User: The target is a BolA family transcriptional regulator from Alphaproteobacteria. The site poses a mixed problem: its helices offer arginine, lysine and histidine beside an exposed isoleucine, and a strand lies next to them. A binder has to cover the greasy part while answering the positive charge. Here are the starting sequences.

Target: MEKSRLIEEKIRNVLAPVWLDVINESHLHKGHRGDDGSGESHFKLIVVSSAFEGLGRIQRHKLVHKVIDSTSMNIHALSIEAYSPEEKPSK
Starting binder: SLAKEIEELQQKALSAAGLLSIPNDVDVDKVGYEEAEKVLSAKKKYLRQVRYYMRELREALEEVKDRPEFKEHVDDIKEDLKDMEELEKKVLQ

In silico complex, binder last:
């Protein structure tokens, strides 16, 4: 299974986001540190969920890392943008 | 750009702090000493990363603290450092 689809499935099941983008950024790091040549080493998440309401930035990162274990999924870098619905306009 | 470098540094710092903040109340009687050691080792690793990124954030803050175009970055760095310092104190108790 593609890592992006696994990440998406895990986030949707636990955080019930109103908006979710999983962006493979591995191509931006080709030949750089952390590039294992798989094409699935670097990801960016944009997650909008009410689960983040009232949480500071460290606690939002904590919540996402509890859902997505980068080590077990062999992800070198996971960039997280976490918003409450009030903070980010819906489409 | 300098702004992008700072934002990437903040992202890495928040990630390490988020990982360090996950509660790992390990009951040795239930999981055994080998699993308890793995949890403790991971905590040490994340603590080293948090300390490293706090140092890097302090350096970035000194570079941009008087530049108005970086006001939002400065405010975010100050808030993050405060929260990371509190986390570090809690972990070291």
């Amino acid at each position: 299974m593609e890592k992006s689809r696994l990440i998406e499935e895990k986030i949707r099941n636990v955080l019930a986001p109103v908006w979710l983008d999983v962006i493979n950024e591995s191509h931006l790091h080709k030949g750089h540190r952390g590039d294992d040549g798989s094409g699935e080493s670097h990801f960016k998440l944009i997650v909008v969920s009410s689960a983040f309401e009232g949480l500071g930035r460290i606690q939002r990162h904590k919540l996402v890392h509890k859902v997505i274990d980068s080590t077990s999924m062999n992800i070198h870098a996971l960039s997280i943008e976490a918003y409450s619905p009030e903070e980010k306009p819906s489409k | 750009s300098l702004a992008k470098e700072i934002e990437e540094l903040q992202q890495k710092a928040l990630s390490a702090a988020g990982l360090l903040s996950i509660p790992n109340d390990v009951d040795v009687d239930k999981v055994g000493y080998e699993e308890a050691e793995k949890v403790l080792s991971a905590k040490k690793k994340y603590l080293r990363q948090v300390r490293y990124y706090m140092r890097e954030l302090r350096e970035a803050l000194e570079e941009v603290k008087d530049r108005p175009e970086f006001k939002e970055h400065v405010d975010d760095i100050k808030e993050d450092l405060k929260d990371m310092e509190e986390l570090e104190k809690k972990v070291l108790q």

How does the starting binder meet that surface?

Reply: Mostly with two of its helices. On helix 1, leucine 14 packs against the target's Arg57, Ile58 and His61, alanine 17 sits on Ile58, and leucine 19 covers His65. Isoleucine 22 touches His65 and Lys66, while serine 15 hydrogen-bonds to His65. Glutamine 11 reaches the strand, packing on Ser79 and Ile80 and hydrogen-bonding to the backbone of Ile80. On helix 3, aspartates 76 and 80 both form salt bridges with Arg57. Keep in mind that these structures and the rankings alike come from a computational model that scores predicted interfaces, not from laboratory measurement.

User: Take a double mutant first: leucine 14 to phenylalanine with alanine 17 to arginine. What is predicted?

Reply: The pair is expected to hurt badly, so the starting design stays the current lead. Leucine 14 had covered Arg57, Ile58 and His61, and alanine 17 had touched Ile58; the model cannot place either replacement reliably. One plausible reason is that arginine brings bulk and positive charge to an already basic surface, but the pair doesn't show which swap does the damage.

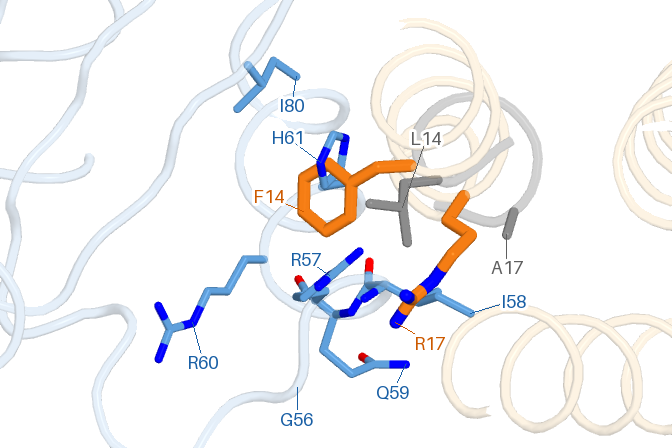
Leucine 14 to phenylalanine and alanine 17 to arginine, laid onto the earlier design's pose near target Arg57, Ile58 and His61, with old side chains gray, new ones orange and target residues blue. The close-ups each come from a single predicted structure, whose polar contacts are dashed; a bond that most other predictions lack is treated as absent in the text.

User: What about a much smaller change there, alanine 17 to serine alone?

Reply: This mutant also ranks far lower, and the lead is unchanged. Alanine 17 rests on the target's Ile58 from helix 1; with serine, the model no longer gives a dependable placement. Serine is only slightly larger but polar, so the likely problem is a hydroxyl facing a greasy isoleucine.

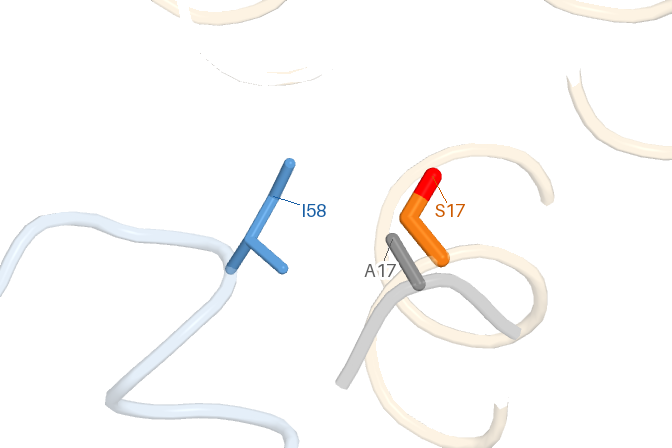
Alanine 17 to serine, beside target Ile58.

User: Further along helix 1, how does leucine 19 to phenylalanine fare?

Reply: A large predicted loss, so leucine 19 stays. Both side chains pack on the target's His65, which means the listed contact survives while the ranking falls. The contacts alone don't explain that; perhaps the bigger, flat ring simply fits less well than leucine.

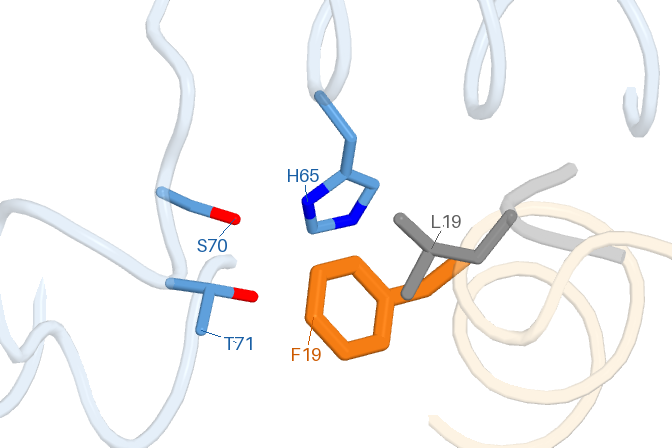
Leucine 19 to phenylalanine, with target His65, Ser70 and Thr71.

User: Now combine that same swap with aspartate 76 to leucine on helix 3.

Reply: The double mutant ranks lower than the current lead, which is kept. Phenylalanine 19 now makes only marginal contact with His65. At position 76, leucine still packs on the target's Arg57 but gives up aspartate's salt bridge, as an uncharged side chain must. The drop is smaller than for phenylalanine 19 alone, so leucine 76 may not be the main fault.

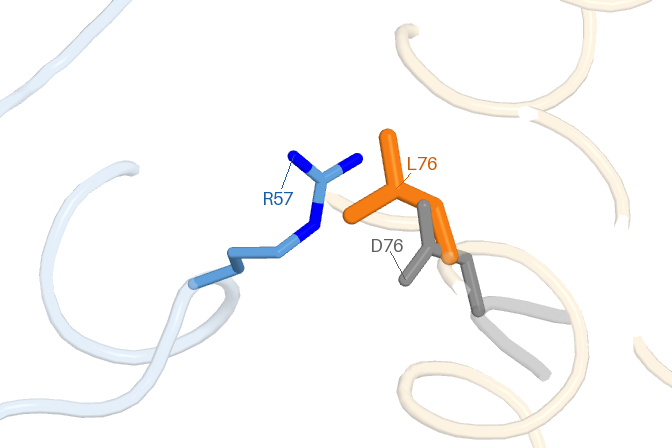
Aspartate 76 to leucine, facing target Arg57.

User: If a ring is one option at 19, what about a short, branched one: leucine 19 to threonine?

Reply: It is expected to hurt a great deal, and the lead stands. Threonine still touches His65, but nearby isoleucine 22 loses its packing on the target's Lys66. Threonine is smaller and more polar than leucine, so it probably offers less greasy cover here.

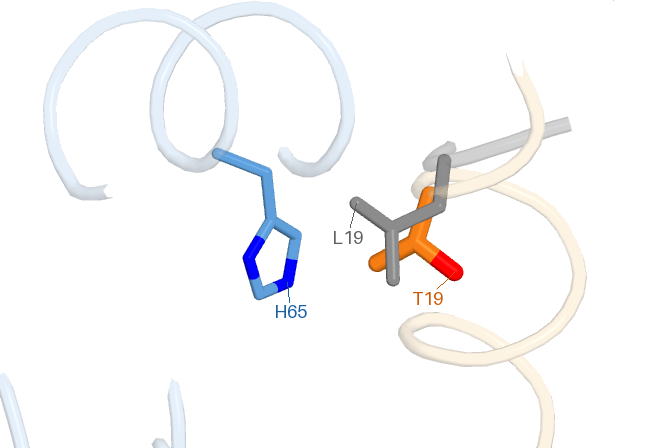
Leucine 19 to threonine, next to target His65.

User: Back to helix 3. What does aspartate 80 to tyrosine do?

Reply: The mutant ranks lower, so aspartate 80 remains. Its salt bridge with the target's Arg57 gives way to tyrosine packing on the same residue. Glutamate 79 picks up a salt bridge to Arg57, yet glutamine 11 loses its packing on Ser79 and Ile80, and aspartate 76 its packing on Arg57. Tyrosine has no negative charge to offer an arginine, which probably contributes.

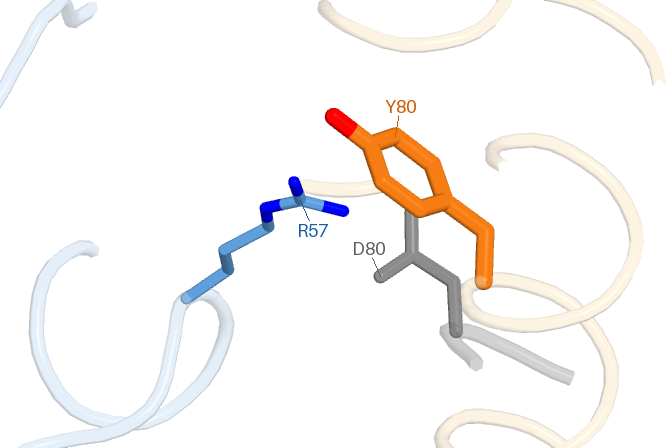
Aspartate 80 to tyrosine, against target Arg57.

User: And one turn on, aspartate 83 to phenylalanine?

Reply: That swap is predicted to be strongly harmful, and the lead doesn't change. Aspartate 83 has only a glancing contact with the target's Ile58, and phenylalanine has no reliable placement at all. With so little contact to begin with, the interface doesn't show why the loss is so large.

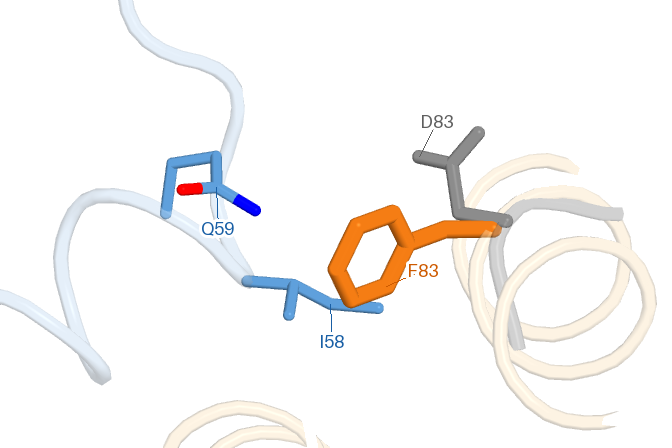
Aspartate 83 to phenylalanine, laid onto the earlier design's pose near target Ile58 and Gln59.

User: Next, a pair on helix 1: leucine 14 to alanine and glycine 18 to phenylalanine.

Reply: Together they rank far below the lead, which carries on unchanged. Leucine 14 packs on Arg57, Ile58 and His61, and glycine 18 only brushes Ile58, His61 and Lys62. Neither new side chain is placed with confidence. Alanine would leave much less greasy surface at 14, while phenylalanine adds a great deal of bulk at 18; the two effects can't be separated.

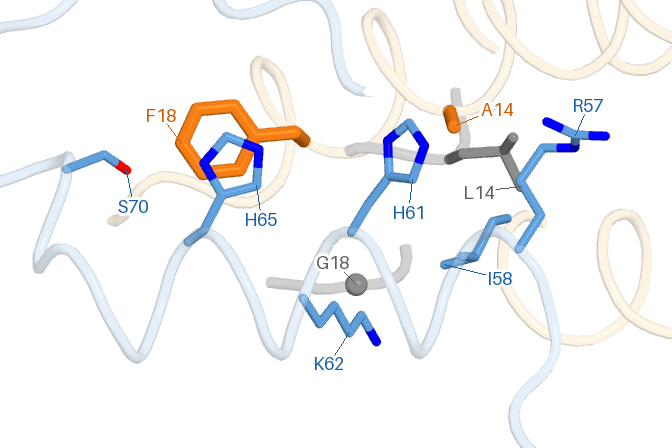
Leucine 14 to alanine and glycine 18 to phenylalanine, around target Arg57, Ile58, His61 and Lys62.

User: Try leucine 14 to phenylalanine again, this time with aspartate 76 to asparagine.

Reply: This double mutant ranks lower, and neither swap is carried forward. Phenylalanine 14 keeps leucine's contacts with Arg57, Ile58 and His61. Asparagine 76, however, has no steady contact with the target, so aspartate's salt bridge to Arg57 is gone, and glutamine 11 loses its packing on Ile80. Which swap is responsible remains open at this point.

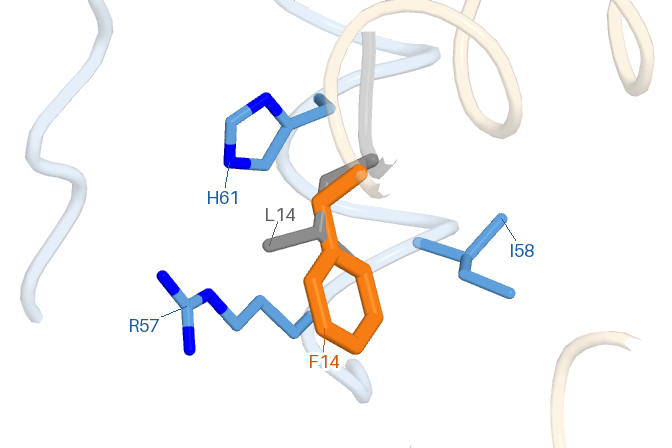
Leucine 14 to phenylalanine, packed near target Arg57, Ile58 and His61.

User: What if leucine 14 becomes glutamine, with nothing else altered?

Reply: Expect a severe loss; leucine 14 stays in the lead. Its packing on Arg57, Ile58 and His61 is replaced by a side chain that the model can't position reliably. Glutamine is similar in length but polar, so it is probably a poor substitute for leucine against Ile58.

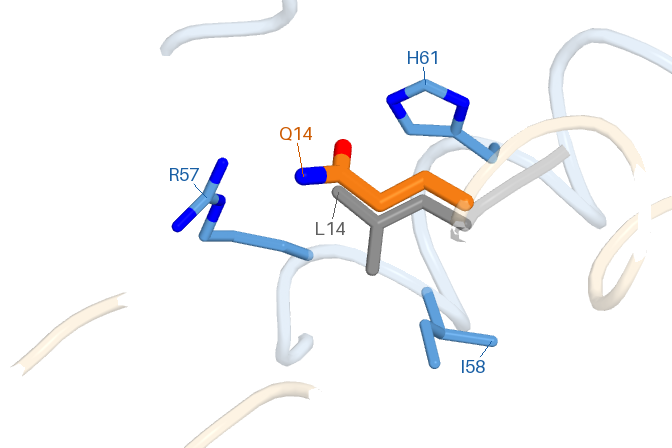
Leucine 14 to glutamine, facing target Arg57, Ile58 and His61.

User: At the strand end, consider glutamine 11 to phenylalanine together with alanine 17 to glycine.

Reply: The combination is expected to hurt severely, so the lead keeps both original residues. Glutamine 11 had packed on Ser79 and Ile80 and bonded to the backbone of Ile80; phenylalanine packs on the target's Glu81 instead. Glycine 17 retains only a faint contact with Ile58. Phenylalanine's side chain can't make glutamine's hydrogen bond, and glycine has no side chain to cover isoleucine, but their shares of the loss are unknown.

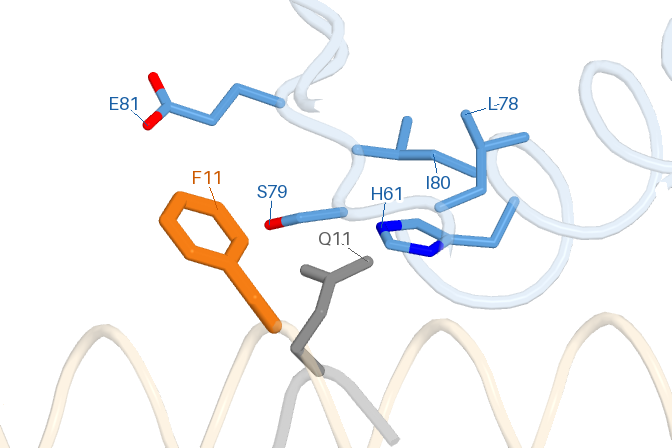
Glutamine 11 to phenylalanine, near target Leu78, Ser79, Ile80 and Glu81.

User: Return to aspartate 80, now swapped for alanine.

Reply: It ranks far lower, and aspartate 80 is retained. Alanine makes no steady contact with the target, so the salt bridge to Arg57 disappears. Glutamate 79 gains one with the same arginine, as it does with tyrosine at 80, but the prediction doesn't recover. The neighbor's charge seems unable to stand in for aspartate 80.

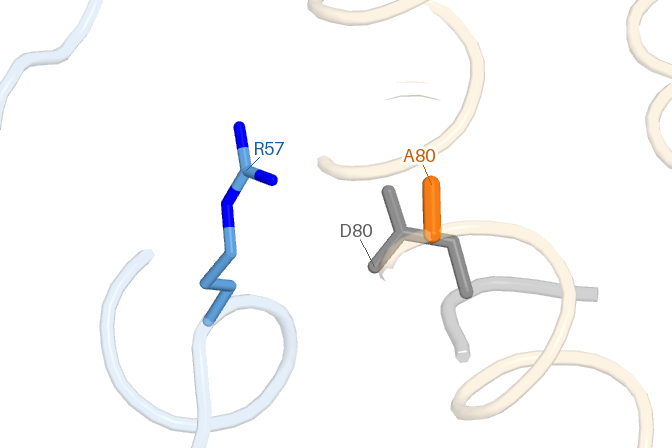
Aspartate 80 to alanine, opposite target Arg57.

User: And leucine 19 to alanine?

Reply: Another large predicted loss, leaving the lead as it was. Alanine 19 no longer holds steady contact with His65, and isoleucine 22 loses its packing on Lys66. Leucine 87 gains a contact with the target's Ile58, without rescuing the ranking. Alanine is probably too small to cover the histidine.

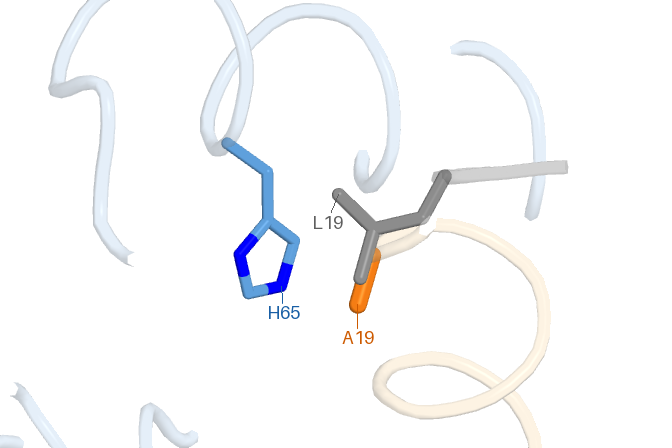
Leucine 19 to alanine, beside target His65.

User: Now take aspartate 76 to asparagine by itself.

Reply: This mutant ranks higher and becomes the current lead. Asparagine 76 gives up the salt bridge but still packs on Arg57, which glutamate 79 now pairs with. Elsewhere, serine 21 packs on the target's Lys62 and aspartate 25 forms a salt bridge with it. A negative charge at 76 appears dispensable while aspartate 80 remains. The result also clarifies the earlier pair: with asparagine 76 present, adding phenylalanine 14 is what lowers the ranking.

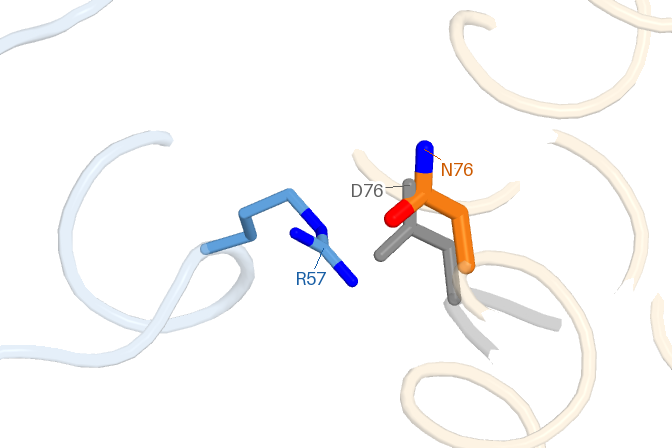
Aspartate 76 to asparagine, near target Arg57.

User: On that new lead, what follows from glycine 18 to alanine plus proline 23 to alanine?

Reply: The pair is expected to help, and both swaps join the lead. Glycine 18 only grazed Ile58, His61 and Lys62; alanine 18 packs on His61 and Lys62. Position 23 has no steady target contact before or after. Serine 21 gains a hydrogen bond to Lys62 and aspartate 80 packs on Arg57, though glutamate 79 loses its salt bridge there. Alanine 18's small methyl group may add useful cover, but the gain can't be assigned to either swap.

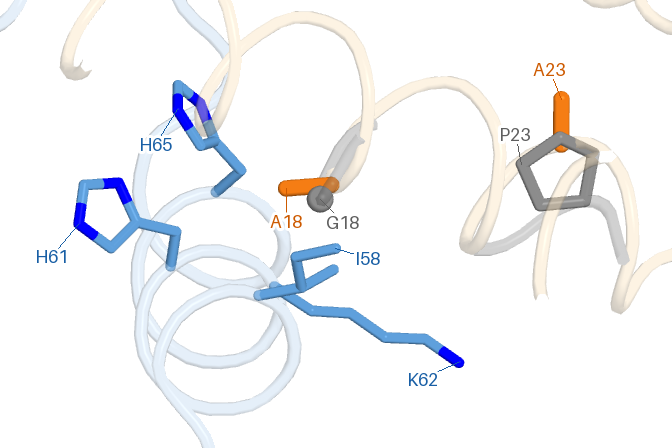
Glycine 18 to alanine and proline 23 to alanine, around target Ile58, His61, Lys62 and His65.

User: Starting from there, how about glutamine 11 to asparagine with alanine 18 to lysine?

Reply: They rank far lower together, so the lead keeps glutamine 11 and alanine 18. Glutamine's contacts with Ser79 and Ile80 and alanine's with His61 and Lys62 give way to side chains without a dependable placement. Asparagine is shorter than glutamine, and lysine puts positive charge near the target's Lys62. Either could plausibly hurt; the pair doesn't tell them apart.

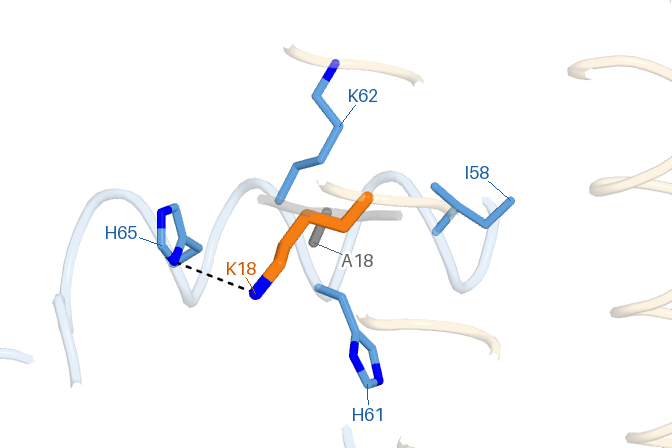
Alanine 18 to lysine, near target Ile58, His61, Lys62 and His65.

User: And asparagine 76 to leucine in the current lead?

Reply: It comes out about level, so the lead stays with asparagine. Both side chains pack on Arg57. That fits the idea that position 76 can do without charge, and it seems to accept either a polar or a greasy residue.

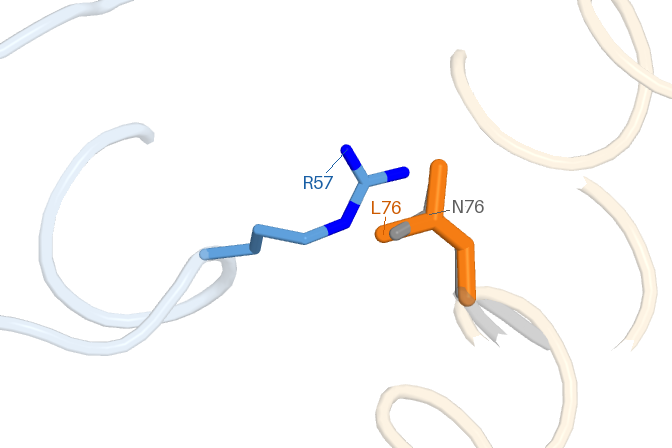
Asparagine 76 to leucine, against target Arg57.

User: Which design ends up best, and what does this target want from a binder?

Reply: The best is the lead carrying asparagine 76, alanine 18 and alanine 23, predicted to be far better than the start.

Final binder: SLAKEIEELQQKALSAAALLSIANDVDVDKVGYEEAEKVLSAKKKYLRQVRYYMRELREALEEVKDRPEFKEHVDNIKEDLKDMEELEKKVLQ

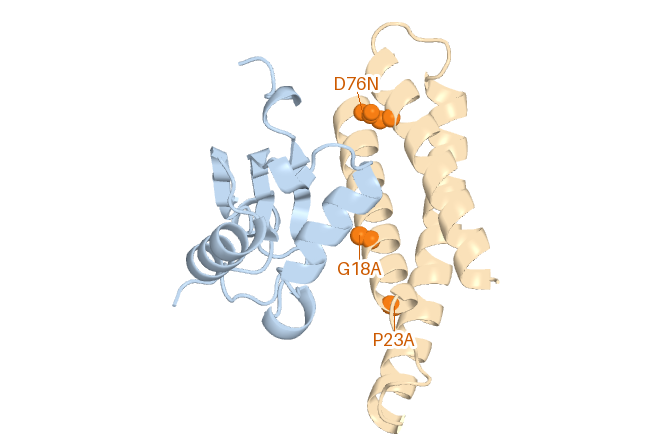
The whole final complex, with the target pale blue, the binder pale orange and the side chains that differ from the start shown as orange spheres.

The predictions favor a greasy, closely fitted helix 1. Leucine suits position 14, over Arg57, Ile58 and His61, and position 19, over His65; every replacement tried at either ranks lower, alone or in a pair. Alanine suits 17, against Ile58, where serine alone is costly. At 18, small alanine looks favorable beside His61 and Lys62, though its gain came with the swap at 23, and the bulky or positive residues were tested only in pairs. Glutamine is the best supported choice at 11 for reaching Ser79 and Ile80, again with evidence only from pairs.

On helix 3, keep the negative charge at 80 for Arg57, but not necessarily at 76, where asparagine and leucine rank alike. Keep aspartate at 83 rather than phenylalanine, even though the reason is unclear. Around Lys62, serine 21 and aspartate 25 make fitting polar and charged contacts in the final model, but neither was tested by a swap. Above all, the predictions advise against polar residues over Ile58 and against losing the charge that answers Arg57 from position 80.